# Side-chain replacements in a minibinder for a bacterial bS18 acetyltransferase

The starting design was a 71-residue minibinder that laid its helices and a strand against bacterial [ribosomal protein bS18]-alanine N-acetyltransferase.

Target sequence: MKEGDLPYILEIENVSFPNPWHEITFRGEIYNQPISYPFVIIFKPQKKIIGYLVFWQIKERMQINNIAIHPDYRRMGIAEAVLHQVLSEVRMGEIKFVTLEVRPSNIAARTLYNKLGFDVLGIKENYYHDPPEPALVMGKKL

Starting binder sequence: GTRRLNESPESEEGDKLSPEEQMKRWEEMKAKRAKWLEEVRKGGDPEEVRKMEAEVHKMQLANVEVEQRRQ

Predicted starting complex, target first:
Amino acid sequence: MKEGDLPYILEIENVSFPNPWHEITFRGEIYNQPISYPFVIIFKPQKKIIGYLVFWQIKERMQINNIAIHPDYRRMGIAEAVLHQVLSEVRMGEIKFVTLEVRPSNIAARTLYNKLGFDVLGIKENYYHDPPEPALVMGKKL
Amino acid sequence: GTRRLNESPESEEGDKLSPEEQMKRWEEMKAKRAKWLEEVRKGGDPEEVRKMEAEVHKMQLANVEVEQRRQ
Repeated sequence: MKEGDLPYILEIENVSFPNPWHEITFRGEIYNQPISYPFVIIFKPQKKIIGYLVFWQIKERMQINNIAIHPDYRRMGIAEAVLHQVLSEVRMGEIKFVTLEVRPSNIAARTLYNKLGFDVLGIKENYYHDPPEPALVMGKKL
Repeated sequence: GTRRLNESPESEEGDKLSPEEQMKRWEEMKAKRAKWLEEVRKGGDPEEVRKMEAEVHKMQLANVEVEQRRQ
């Protein structure tokens, strides 16, 4: 992910989440080396940005912060395939645990994470805003 | 430099194809995925279903690039 990608990323972000990240948040990830890994997902036939994945690595822990696929490319298993590959690669390093937060109302994301072997570890009250929801904390040992 | 997570022979071979050939490969992936999901729905042999899933995942990754770019 680079600054020139941001208009396309924000287009996807703004139609994907009820309280989307602002541009400054994505800029923060781009420049948060060596912690942040902001990846773009490019559809090769058209060389088009169709998604992104942002995660942190700190010591033995990975945290998935954001993942989205453009609406026209959803339900084709792209997010599952990308996450499966990423988790396979980080397991070969020093990462032992992966965590994330998800809205309970985000059934599609929860279904994806369950399929990838994540379990509910807990709940963070008053975590999401506009609209307010708790966060489900999900995790997986690698 | 650009960091890519899905460097594979299938990904590199796809980069050499024309846009039309890449779209055809994408359509073949969608057809394969539809067959896999039908076998899941029918309660097919778990071992064969896992093999079909793994094949579909490889085909999906061959049609996308996952890139991190440095400043």

Nothing here was measured: every structure and every effect on binding is a prediction.

The binder's second strand paired with a target strand, with backbone hydrogen bonds from binder E65 and E67 to target I42 and V40. Its second helix covered target F43, P45, M76 and I78, and its third lay against the target helix bearing A81, V82 and Q85. Its first helix approached target K44 in a loop. Each trial was built on, and compared with, the best design so far, called the template.

## Trial 1: V64I

Binder V64, in the second strand, rested against target I41. For V64I, the predicted binding verdict was neutral, and the template stayed. Isoleucine met the same residue, so its extra carbon apparently found nothing useful to fill.

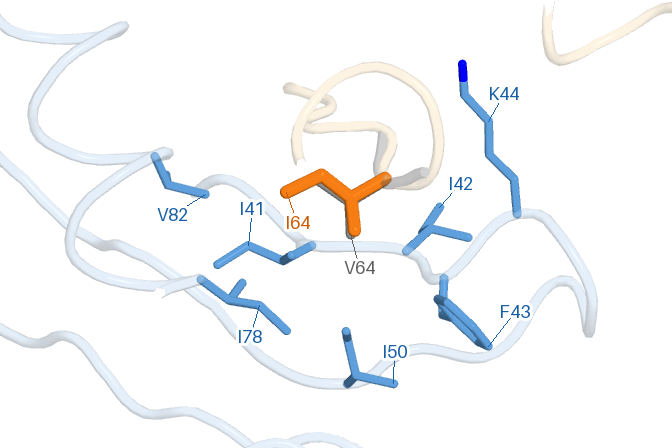
V64I near target I41 and I42, with the old side chain gray, the new one orange and target residues blue. These views use one predicted model apiece and draw its polar contacts as dashes; some don't hold up in repeat predictions, and the text doesn't count them.

## Trial 2: E65D

Binder E65 paired its backbone with target I42 and leaned on target K44. In silico, E65D left affinity about the same and was not kept. Aspartate preserved both contacts and added a salt bridge to K44, whose value may have been offset by aspartate's poor fit to strands.

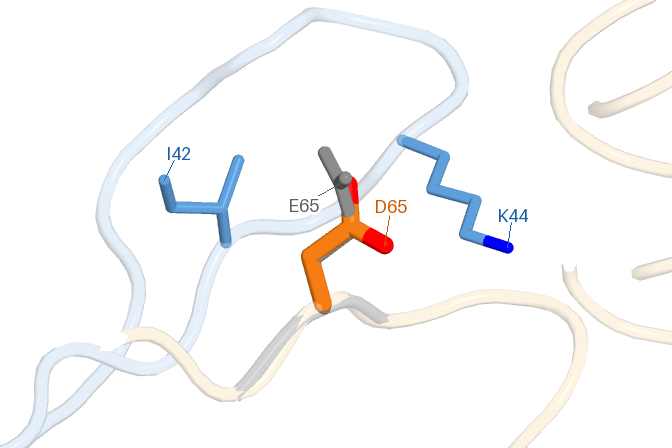
E65D beside target I42 and K44.

## Trial 3: S11D

Binder S11, in the first helix, hydrogen-bonded through its backbone to target K44. When S11D was modeled, the stability of the complex was essentially unaffected, and serine stayed. A salt bridge to K44 took the place of the hydrogen bond, probably an even exchange.

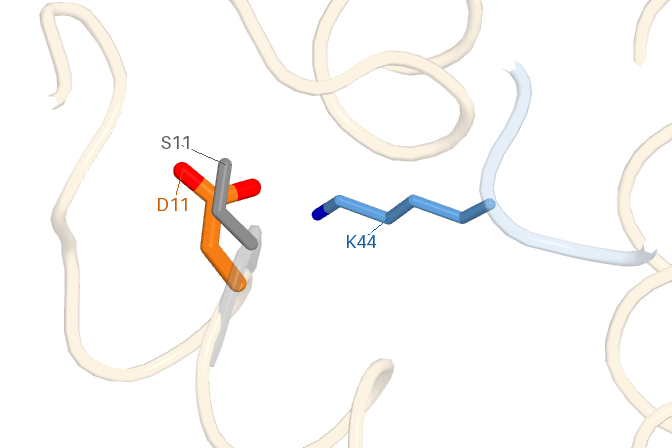
S11D beside target K44.

## Trial 4: H57R/R69Y

Binder H57, in the third helix, touched target E80 and A81, while binder R69, in the second strand, lay against the similarly charged target K2. The computed verdict on H57R/R69Y was strongly favorable, and the pair entered the template.

R57 formed a salt bridge with target E80 and contacted A81 and H84. Y69 still rested on target K2, without the positive charge. Better charge matching at either site could explain the gain, but the trial did not separate them.

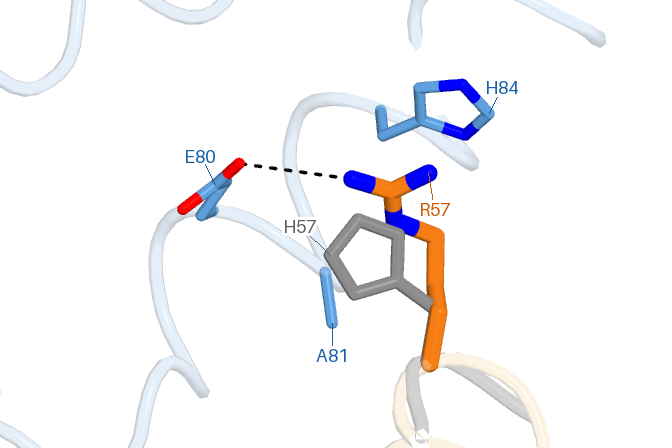
H57R among target E80, A81 and H84.

## Trial 5: E65I

Binder E65, paired with target I42 and lying against K44, was now changed to isoleucine. E65I was predicted to raise affinity and was carried forward. I65 held the same contacts, and neighboring binder V64 gained one with target I42. Isoleucine branches close to the backbone, a shape that favors strands, so it may have steadied the pairing while covering the hydrocarbon part of the lysine.

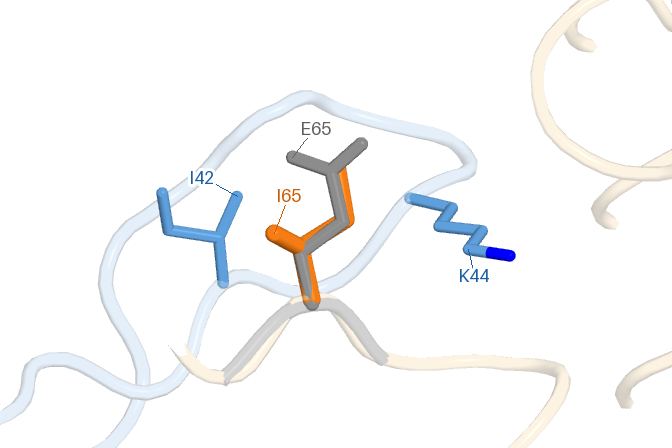
E65I beside target I42 and K44.

## Trial 6: L61Q

Binder L61, in the third helix, nestled against target A81, V82 and Q85. When L61Q was modeled, the complex was greatly destabilized, and leucine stayed. The variant could not be placed reliably on the target, leaving no new contacts to interpret. A polar amide probably suited this largely nonpolar patch poorly.

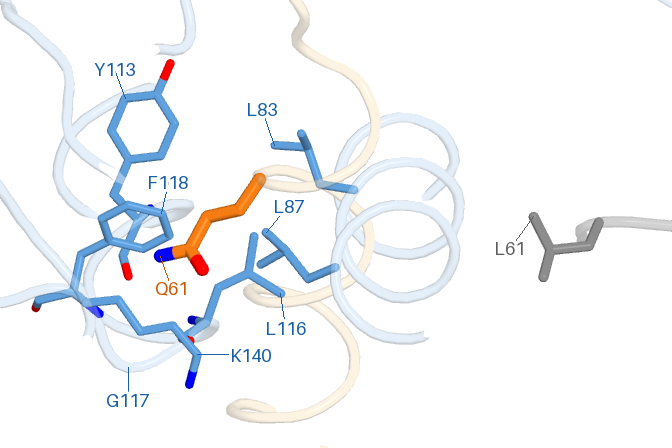
L61Q, with the variant overlaid on the template's pose and target L83, L87, Y113 and F118 among the residues drawn.

## Trial 7: L61F/I65A

Binder L61 touched target A81, V82 and Q85, and binder I65 lay along target I42 and K44. The predicted verdict on L61F/I65A was strongly unfavorable, so neither replacement was kept. Both new residues retained the old partners. The phenyl ring may have fitted awkwardly, alanine may have weakened the strand, or both.

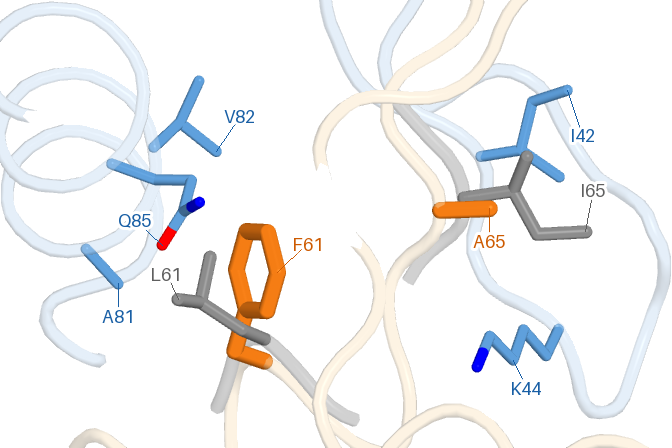
L61F/I65A with target I42, K44, A81, V82 and Q85.

## Trial 8: I65D

Binder I65, backbone-bonded to target I42 and resting on K44, was next replaced alone. In silico, I65D lowered affinity sharply and was dropped. Aspartate kept those contacts and again formed a salt bridge with K44, while the bridge from binder R57 to target E80 disappeared. Together with trials 2 and 5, this suggested that a nonpolar, strand-favoring side chain mattered more here than an opposite charge.

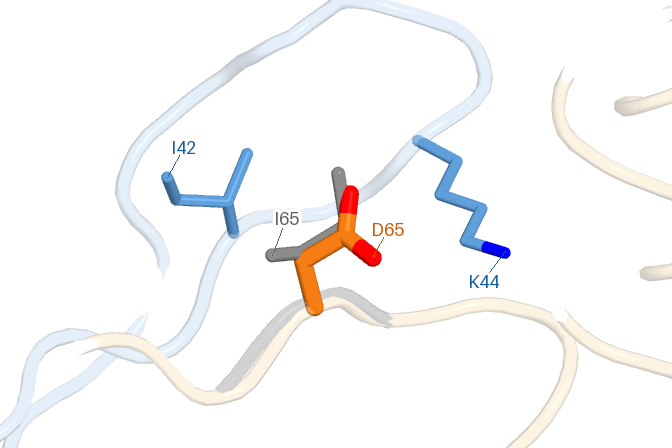
I65D beside target I42 and K44.

## Trial 9: S11D

In the current template, binder S11 hydrogen-bonded to target K44 through both backbone and side chain. When S11D was modeled here, the complex was about as stable as before, and the template stood. D11 kept only the backbone bond. The bridge from binder R57 to target E80 also vanished, suggesting that neither lost interaction was decisive.

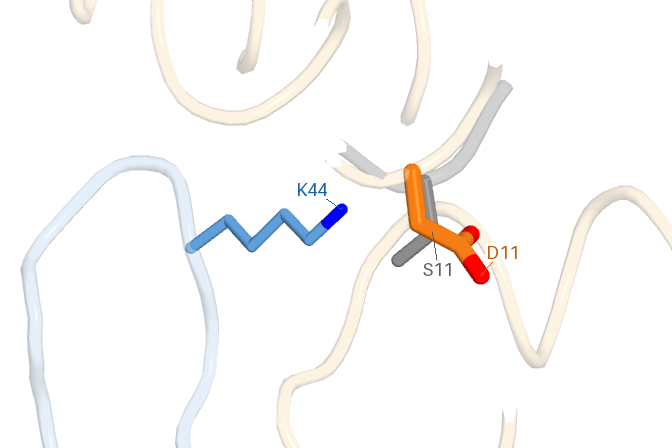
S11D shown with target K44.

## Trial 10: D15G/L61I

Binder D15, in the first helix, formed a salt bridge with target K44, and binder L61 sat against target A81, V82 and Q85. For D15G/L61I, the computed verdict was strongly unfavorable, and the pair was set aside.

G15 made no lasting contact with the target, whereas I61 kept leucine's partners. Both new residues favor helices less than those they replaced, so loosened helices may have added to the cost of the lost bridge.

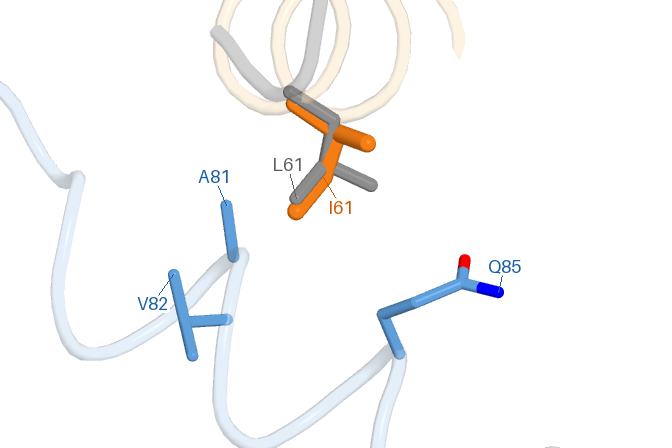
L61I against target A81, V82 and Q85.

## Trial 11: D15Q

Binder D15, the salt-bridge partner of target K44, was then changed alone. D15Q was predicted to lower affinity, and aspartate stayed. Glutamine only grazed the lysine, which suggested that the negative charge was useful at this position.

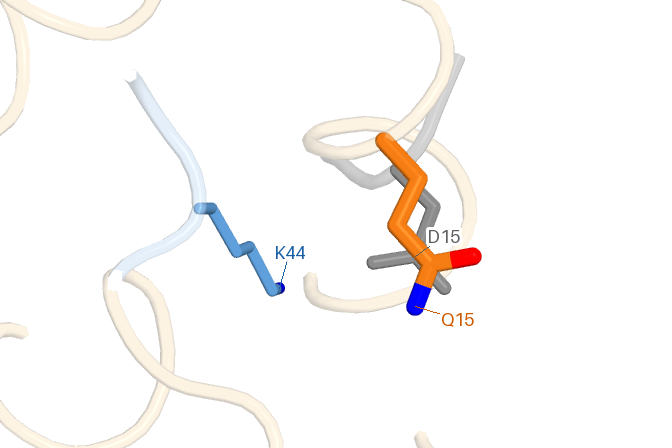
D15Q near target K44.

## Trial 12: R33L/Q68Y

Binder R33, in the second helix, hydrogen-bonded to the backbone of target R75 and lay against M76. Binder Q68, in the second strand, touched target F39. When R33L/Q68Y was modeled, the complex was greatly destabilized, and the template was retained.

L33 had no steady hold on the target, while Y68 spread across target Y37, P38 and F39. Losing arginine's grip on the loop was a plausible cause, although the tyrosine could also have contributed.

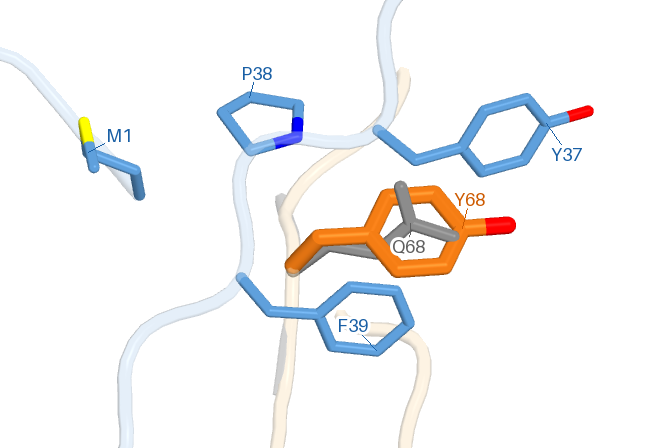
Q68Y with target M1, Y37, P38 and F39.

## Trial 13: V66M

Binder V66, in the second strand, contacted target F39 and V82. The predicted binding verdict on V66M was unfavorable, and valine stayed. Methionine kept target V82 and reached Q85 but lost F39. The longer, flexible chain probably fitted less snugly between the target's strand and helix.

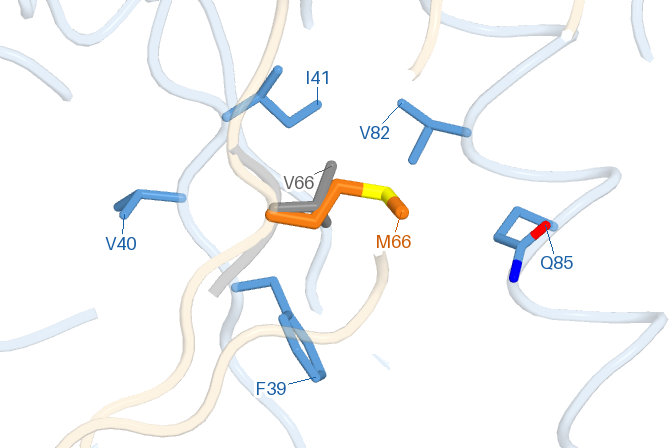
V66M among target F39, I41, V82 and Q85.

## Trial 14: G14V

Binder G14, in the first helix, only brushed target K44. In silico, G14V raised affinity, and it joined the template. Valine made equally little contact, so the interface did not explain the gain. Replacing a flexible glycine may have steadied the binder locally.

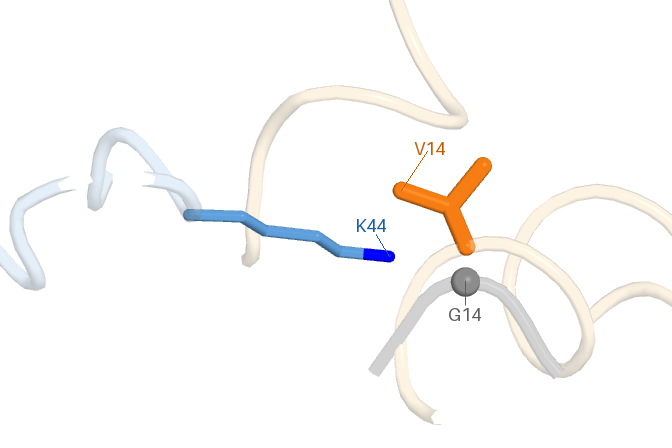
G14V near target K44.

## Trial 15: R70G

Binder R70, at the end of the second strand, leaned on target Q33. With R70G, the modeled complex was destabilized, and arginine stayed. Glycine had no persistent target contact and may also have let the strand end fray.

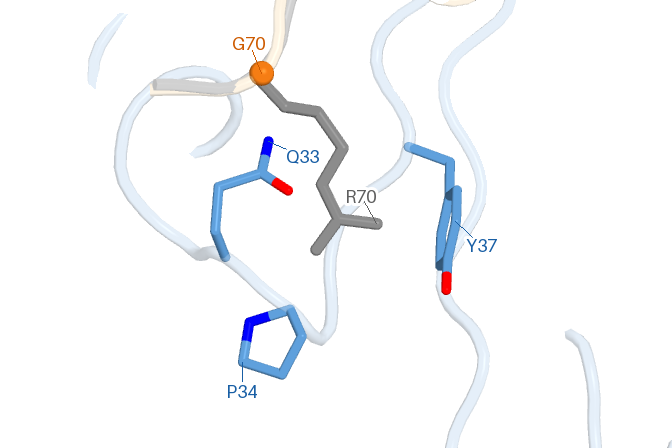
R70G with target Q33, P34 and Y37.

## Trial 16: A62D/V66W

Binder A62, in the third helix, hydrogen-bonded through its backbone to target K44, and binder V66 touched target F39 and V82. The computed verdict on A62D/V66W was strongly unfavorable, and neither was adopted.

D62 kept the backbone bond, and W66 added target I41 and Q85 to valine's partners. Elsewhere, binder K30 and V64 lost contact with target M76 and I42, respectively. Tryptophan may have wedged the surfaces apart, though an acid at the helix's C-terminal end could also have been costly.

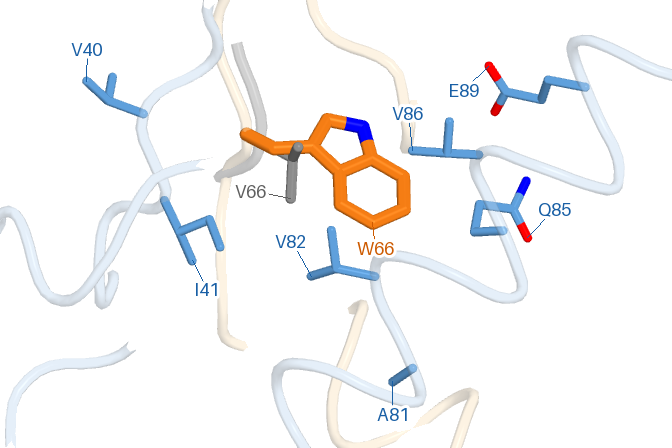
V66W among target I41, V82, Q85 and V86.

## Trial 17: R57D

In this template, binder R57 lay against target A81 and H84. R57D was predicted to lower affinity and was not kept. Aspartate scarcely reached A81 and no longer met H84. It was probably too short, and its charge may have been unwelcome near target E80.

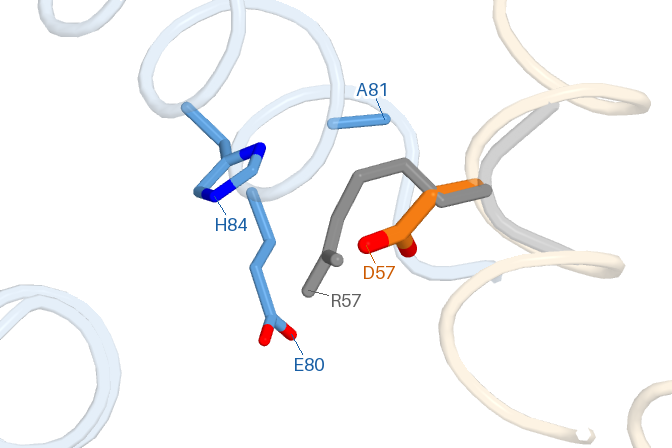
R57D near target E80, A81 and H84.

## The final design: G14V/H57R/E65I/R69Y

The best design overall was the template from trial 14. It was predicted to bind far better than the start, with a confidently modeled interface.

Final binder sequence: GTRRLNESPESEEVDKLSPEEQMKRWEEMKAKRAKWLEEVRKGGDPEEVRKMEAEVRKMQLANVIVEQYRQ

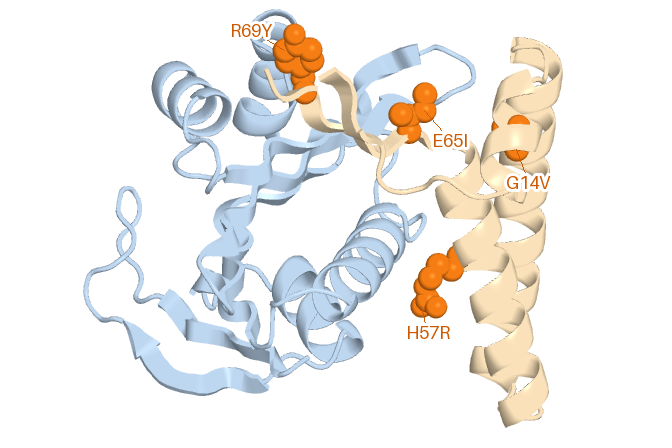
The whole final complex, with the target pale blue, the binder pale orange and the side chains of G14V/H57R/E65I/R69Y as orange spheres.

## What this target wants from a binder

The predictions favored a binder strand paired with target V40 and I42, beside closely fitted nonpolar side chains. Binder position 65 did best with isoleucine, 66 with compact valine, and 61 with leucine against target A81, V82 and Q85. Position 64 accepted valine or isoleucine.

Around that center, the favored binder had an acid at 15 for target K44, valine in place of glycine at 14, and long arginine side chains at 57 for target A81 and H84 and at 70 for target Q33. It also had arginine at 33 for the backbone of target R75 and uncharged tyrosine at 69 beside target K2, although those positions were changed only in pairs.

The predictions argued against glutamine at binder position 61 or 15, acids at 57 or 65, a longer chain at 66, and glycine at 70. They also gave no reason to surround target K44 with acids: a salt bridge to it appeared useful from binder position 15, but brought no predicted gain from 11 or 65.